# Remodelling a nanobody against a LuxR-related regulator

The surface covered by this nanobody was a largely helical face of a LuxR C-terminal-related transcriptional regulator from *Priestia*, where nonpolar side chains lay among charged ones beside a short loop. All structures and binding outcomes were computational estimates, and none was measured.

Target: MDQTEKLLIGIENVLSIASELVDEVSRLKDVEEECRILKEKLFLKQFSKAEKEVFALALDGHSISEMQEILYKAKDTIKMQRRSILQKLNASSMSEAVQQFKNIS

Starting nanobody: EVQLVESGGGLVQPGGSLRLSCVGSGRTLRDYSVGWYRQAPGQEPEFLARITTAGFEMYADSVKGRFTISRDLAKSTVYLQMDYLKPEDTAVYYCNAFPSGSSGAAWGQGTQVTVSS

Computed backbone of the complex, before any changes:
Amino acid sequence: MDQTEKLLIGIENVLSIASELVDEVSRLKDVEEECRILKEKLFLKQFSKAEKEVFALALDGHSISEMQEILYKAKDTIKMQRRSILQKLNASSMSEAVQQFKNIS
Amino acid sequence: EVQLVESGGGLVQPGGSLRLSCVGSGRTLRDYSVGWYRQAPGQEPEFLARITTAGFEMYADSVKGRFTISRDLAKSTVYLQMDYLKPEDTAVYYCNAFPSGSSGAAWGQGTQVTVSS
């Protein structure tokens, strides 16, 4: 077997390994995404429907005034939902609450 | 800025289904919270459903269980699947897109949905 054949076999082996690694990385990314979704669902289960809506908009960075426009709810209603969220999370601000959610990923 | 075009409206019998599409151009919808609203003549717009940038779905009580919001980011499209349609669902349906962390939504032109026997 000459040096050219040995080199070509080596290159084929490296490419095969790389292909297997790409496939495995793809599978791990799918598992990680599923795990993230489940953790988020568990975190959100402590909230009522209305609280989930307010929290989801807070995650997108919306103010209470924007939440009024988006949800067509009174400002006081949204403030009550925010207070309930903060109490359930033992958080002092919506920024802290958002950070707790982001940390579970 | 993103530009939105709705489609999929039309005439349908009570109990029927329609799927509305909201296609974004100019920018990907990946960084937009996209919602569906409807307005009947002489009425204020009504919130129906929204999908946030993280993919969190929310629904008005009036349509929960009948309407489903979804998205296909590769096609820059957000869908509203409407099942078990009632005459009360007759309206012009609009989508809007809010950029993350800001106000000032982009709106589509609207698509008419008519539910009548």

Numbering ran sequentially along each chain rather than by an antibody scheme. Initially, the binder's CDR2 loop lay across target A56, L57 and D60, while CDR3 reached target D60, H62, E66 and I70. Each trial made replacements in the binder and was compared with the template, the best design up to that point.

## Trial 1: F98L/S103N

With F98L/S103N in CDR3, predicted affinity fell. Binder F98 had packed against target H62 and I70, and binder S103 had made a backbone hydrogen bond to target E66. The variant could not be placed reliably, leaving the cause unresolved.

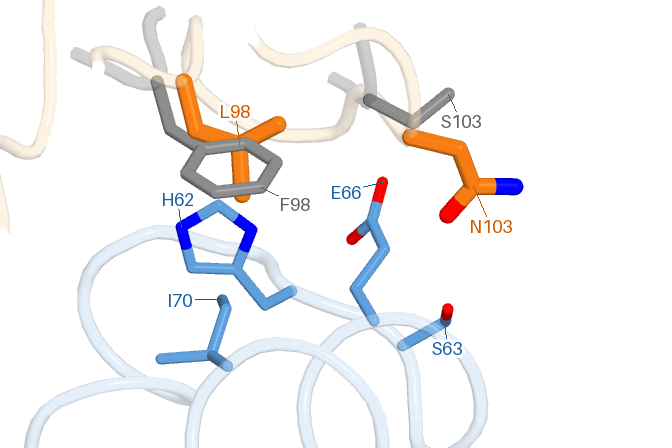
F98L/S103N near target H62, E66 and I70, with old side chains gray, new ones orange and target residues blue. In every panel, a dashed line is a polar contact in that particular model; the discussion ignores those that don't recur across predictions.

## Trial 2: S100D/G101T

S100D/G101T, also in CDR3, was predicted to weaken binding. Both original residues had hydrogen-bonded to the backbone of target D60, and no dependable binding geometry remained. Aspartate may have been repelled by that acidic residue, or threonine may have restricted a turn that glycine allowed.

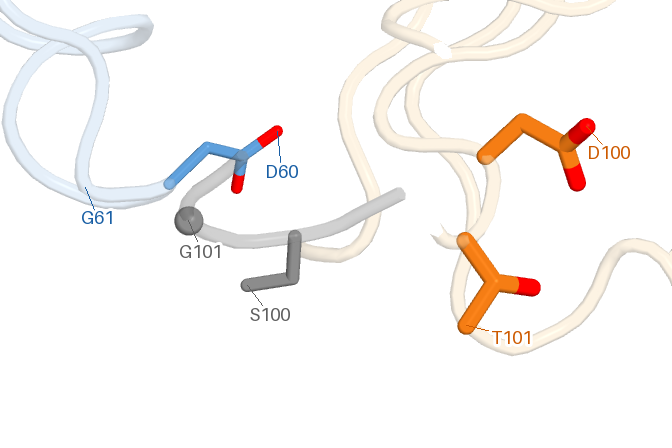
S100D/G101T laid onto the earlier pose, beside target D60 and G61.

## Trial 3: F98K

F98K alone gave a predicted gain and became the template. The CDR3 lysine packed against target G61 and H62, giving up phenylalanine's contact with target I70. The binder shifted: its S33 hydrogen-bonded to target H62, its R50 packed on that histidine, and its framework F47 met target E69. The flexible side chain probably permitted a better seating around the loop.

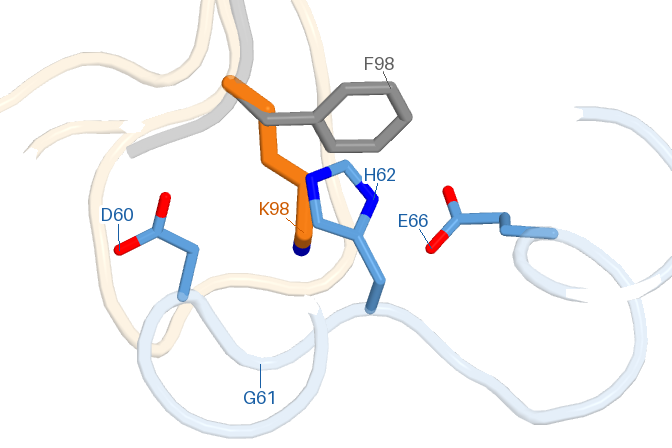
F98K near target G61, H62 and E66, with the old binder laid onto the new pose.

## Trial 4: S33Y/M58W/P99H

S33Y/M58W/P99H was far less likely to bind, by the model. Binder S33 in CDR1 had bonded to target H62, binder M58 in CDR2 had lain against target E53, L57 and I70, and binder P99 in CDR3 had grazed target D60. Adding rings at all three sites may have crowded the interface, and no convincing complex emerged.

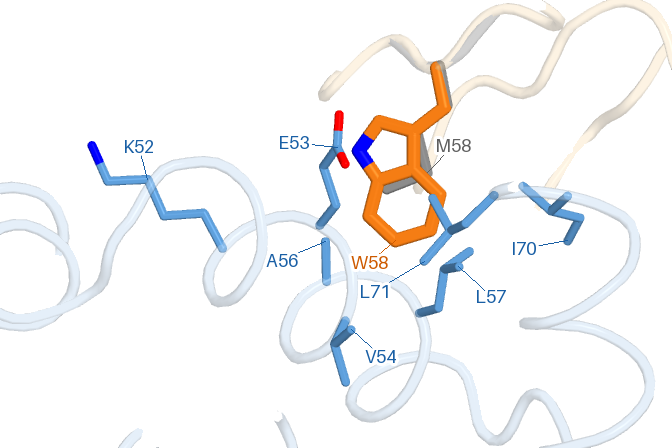
M58W laid onto the earlier pose, near target E53, L57, I70 and L71.

## Trial 5: T53G/P99I/S102I

The modelled interface deteriorated with T53G/P99I/S102I. Glycine in CDR2 kept the backbone hydrogen bond to target D60 but lacked threonine's bonding hydroxyl, and the CDR3 isoleucines only brushed the target. The binder shifted, regaining some starting contacts while its S33 lost target D60 and H62. Those losses plausibly outweighed the gains.

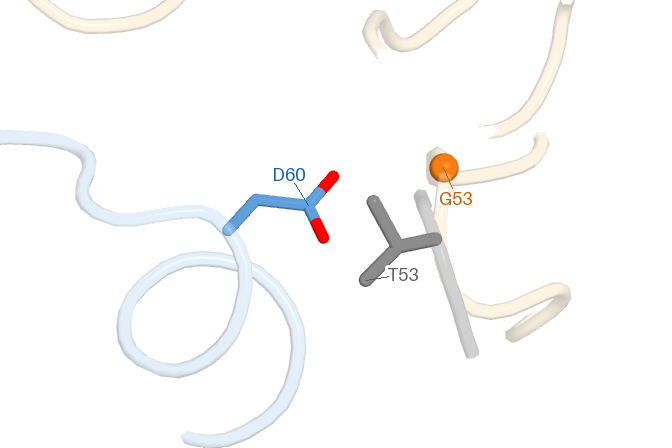
T53G beside target D60.

## Trial 6: R50K/T53S

R50K/T53S in CDR2 produced a large predicted loss. Binder R50 had packed on target H62 and binder T53 had bonded to target D60, but the variant's position was uncertain. Lysine retained the charge without arginine's flat guanidinium group, which can stack on histidine, although the pairing prevented firm blame.

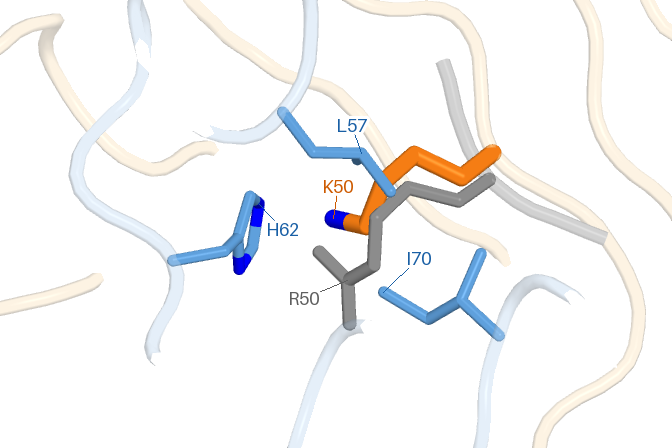
R50K near target L57, H62 and I70.

## Trial 7: R50N/T52L

Predicted affinity fell sharply with R50N/T52L, and the model found no trustworthy arrangement. Within CDR2, asparagine may have been too short to reach target H62, while leucine may have been too large where threonine had rested on target A56.

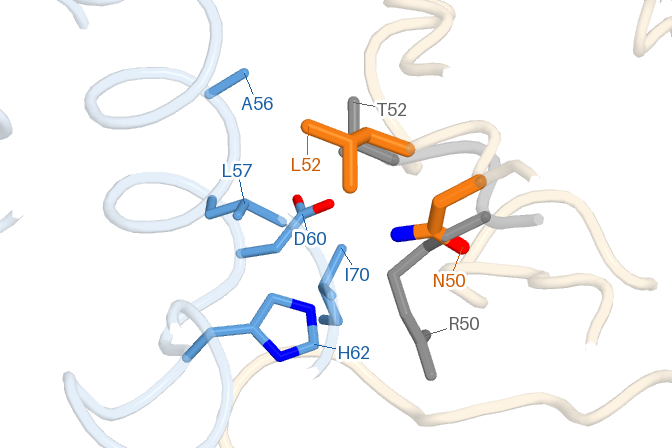
R50N/T52L near target A56, L57 and H62.

## Trial 8: T52H

T52H alone was predicted to weaken binding greatly. The threonine had fitted against target A56, whereas the histidine variant had no well-defined position. Taken with the leucine variant, this suggested little room at this CDR2 site.

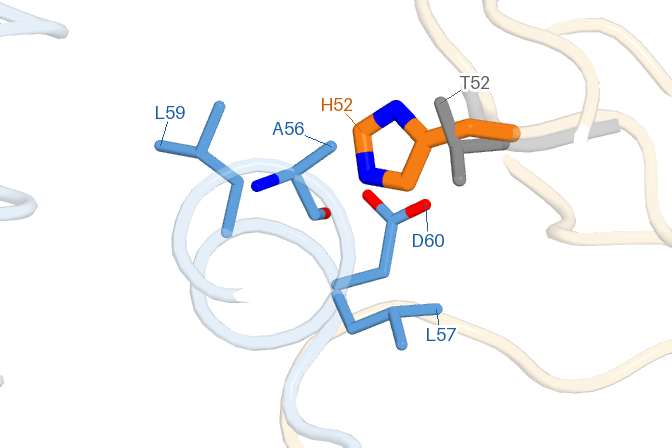
T52H laid onto the earlier pose, near target A56, L57 and D60.

## Trial 9: T53S/F56I

The modelled interface improved with T53S/F56I, and both CDR2 replacements entered the template. Serine preserved the backbone and side-chain hydrogen bonds to target D60. Isoleucine still packed on target K52 and A56 but no longer reached target L44. The contacts did not explain the gain, though serine's acceptability here cast suspicion on R50K in trial 6.

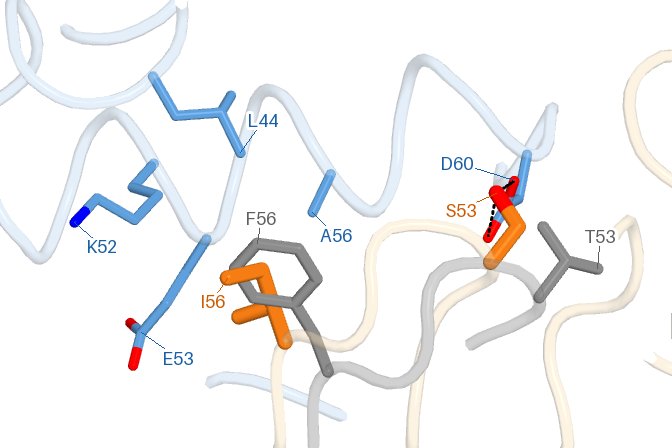
T53S/F56I near target L44, K52, A56 and D60.

## Trial 10: R30S/S53T

R30S/S53T brought a steep fall in predicted affinity. The restored CDR2 threonine kept the hydrogen bonds to target D60. In CDR1, binder R30 had formed a salt bridge with target E33, despite lying near the positive target R36, and serine made no lasting contact. Losing that bridge was the likelier cause.

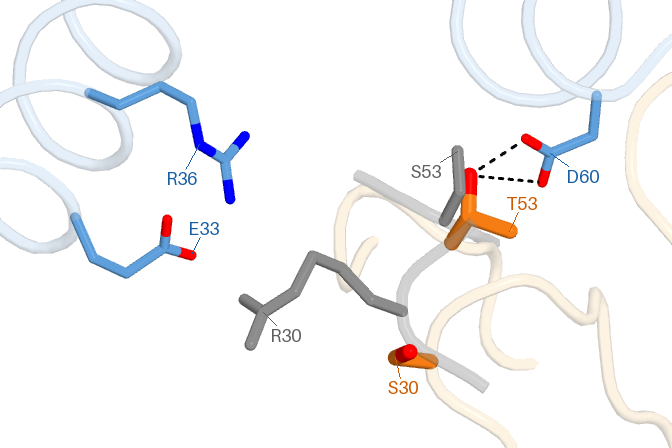
R30S/S53T near target E33, R36 and D60.

## Trial 11: Y32W/R50I/M58Y

By the model, Y32W/R50I/M58Y was much less likely to bind, and it could not be positioned with confidence. Binder Y32 in CDR1 had only skimmed target D60. The CDR2 replacements removed the arginine against target H62 and put a rigid ring where methionine had adapted to target L57, I70 and L71. Either could have disrupted the fit.

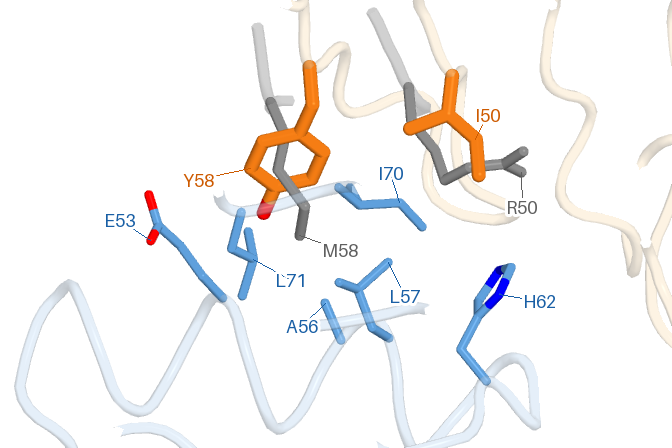
R50I/M58Y near target L57, H62, I70 and L71.

## Trial 12: I56W/S100F

A large predicted loss followed I56W/S100F. The CDR2 tryptophan added packing on target L44, and binder K98 gained a salt bridge with target E66. In CDR3, phenylalanine packed on target L59 and D60 but forfeited serine's hydrogen bond to the target L59 backbone. The extra bulk apparently did not compensate.

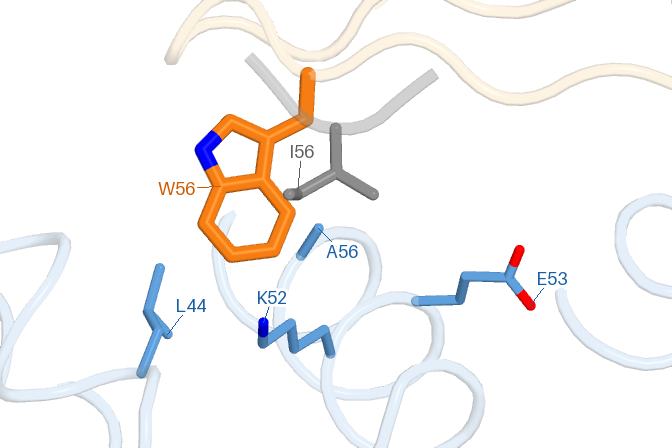
I56W near target L44, K52 and A56.

## Trial 13: R30K/T52V

R30K/T52V lowered predicted affinity. The CDR2 valine, similar in shape to threonine, still packed on target A56, and binder G101 gained a backbone bond to target D60. The CDR1 lysine, however, did not maintain the salt bridge with target E33, suggesting that arginine's reach mattered beyond its charge.

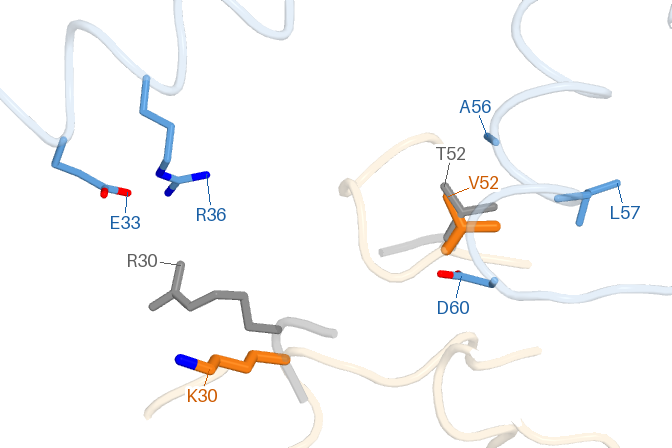
R30K/T52V near target E33, R36 and A56.

## Trial 14: A54F

With A54F in CDR2, the modelled interface deteriorated. Alanine had made only glancing contact with target L59 and F101, whereas phenylalanine packed on target E40, L44 and F101. The rigid ring may have fitted awkwardly or shielded the glutamate from water.

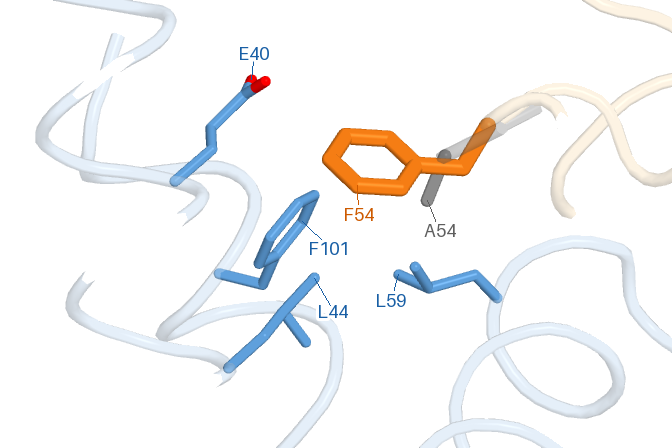
A54F among target E40, L44, L59 and F101.

## Trial 15: A54L/S100R

A54L/S100R was predicted to strengthen binding and became the template. The CDR2 leucine settled among the nonpolar target L44, A56, L59 and F101, while binder I56 lost target A56. The CDR3 arginine packed on target L59 and formed a salt bridge with target E40, although near target R36. Binder G101 now bonded to the target L59 backbone, as the replaced serine had. Either replacement could have helped.

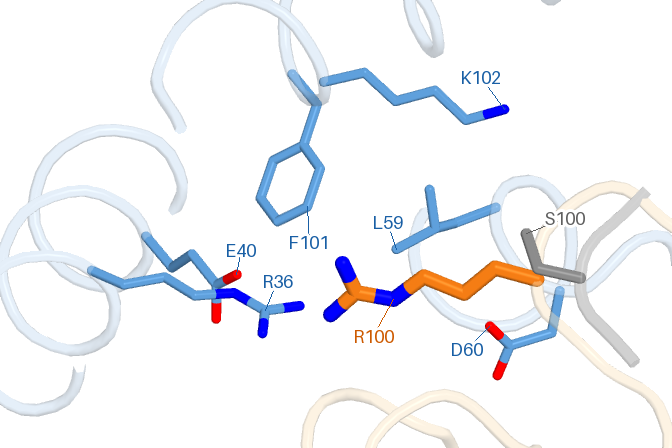
S100R near target R36, E40 and L59.

## Trial 16: S53Q/G101R

S53Q/G101R resulted in a predicted loss. The longer CDR2 glutamine lost the side-chain hydrogen bond to target D60. The CDR3 arginine lost glycine's backbone bond to target L59 and approached the like-charged target K102. Binder R30 also lost its salt bridge, so several disturbances may have contributed.

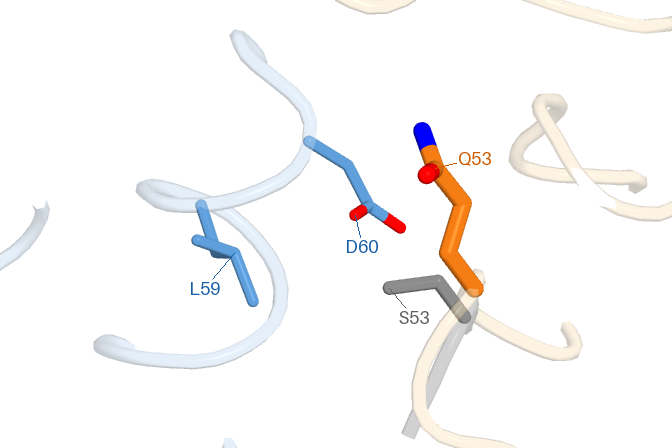
S53Q beside target L59 and D60.

## Trial 17: T52V/P99R/A105E

Predicted affinity rose with T52V/P99R/A105E, and all three were retained. The CDR2 valine extended its packing from target A56 to target L57, a suitably nonpolar neighbour. In CDR3, arginine, like proline, scarcely met target D60, and glutamate lay near the like-charged target E66, which gained a salt bridge with binder K98. No replacement could be credited separately.

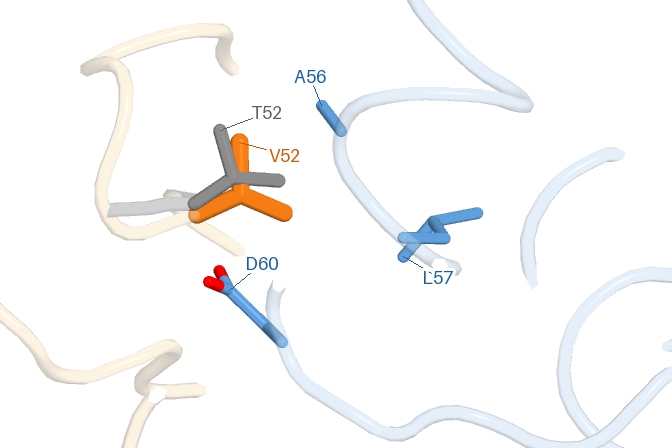
T52V near target A56, L57 and D60.

## The resulting design

The best design overall carried T52V/T53S/A54L/F56I/F98K/P99R/S100R/A105E. Its interface was confidently modelled, and its predicted binding was far stronger than at the start.

Final nanobody: EVQLVESGGGLVQPGGSLRLSCVGSGRTLRDYSVGWYRQAPGQEPEFLARIVSLGIEMYADSVKGRFTISRDLAKSTVYLQMDYLKPEDTAVYYCNAKRRGSSGEAWGQGTQVTVSS

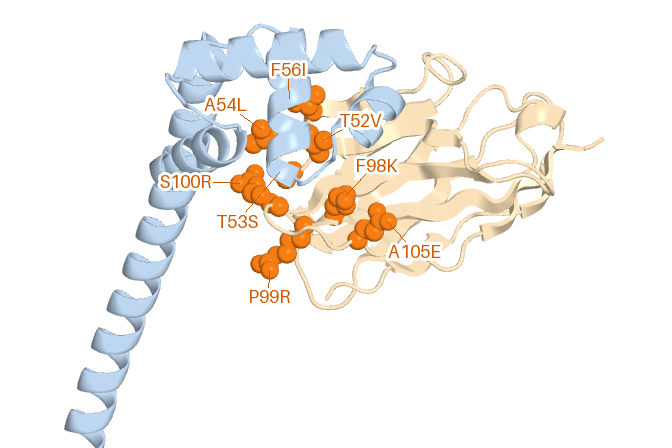
The final complex, with the target pale blue, the binder pale orange and changed side chains as orange spheres.

## What the target wanted

The predictions favored aliphatic CDR2 side chains over the target's nonpolar patch: a compact valine at binder position 52, leucine at 54, isoleucine at 56 and a flexible methionine at 58. Binder position 53 suited a small hydroxyl-bearing residue bonded to target D60.

Around target H62, the favored binder residues were a small polar S33 and the long, basic R50 and K98, the last also reaching target E66. Binder R30 paired with target E33, while binder R100 and G101 held target L59 through packing and backbone bonding. Many of these preferences were inferred from combined replacements.

The changes to avoid, by the model, were larger residues at binder position 52, new aromatic bulk in CDR2, loss of the hydroxyl at 53, and replacement of binder R30, R50 or G101.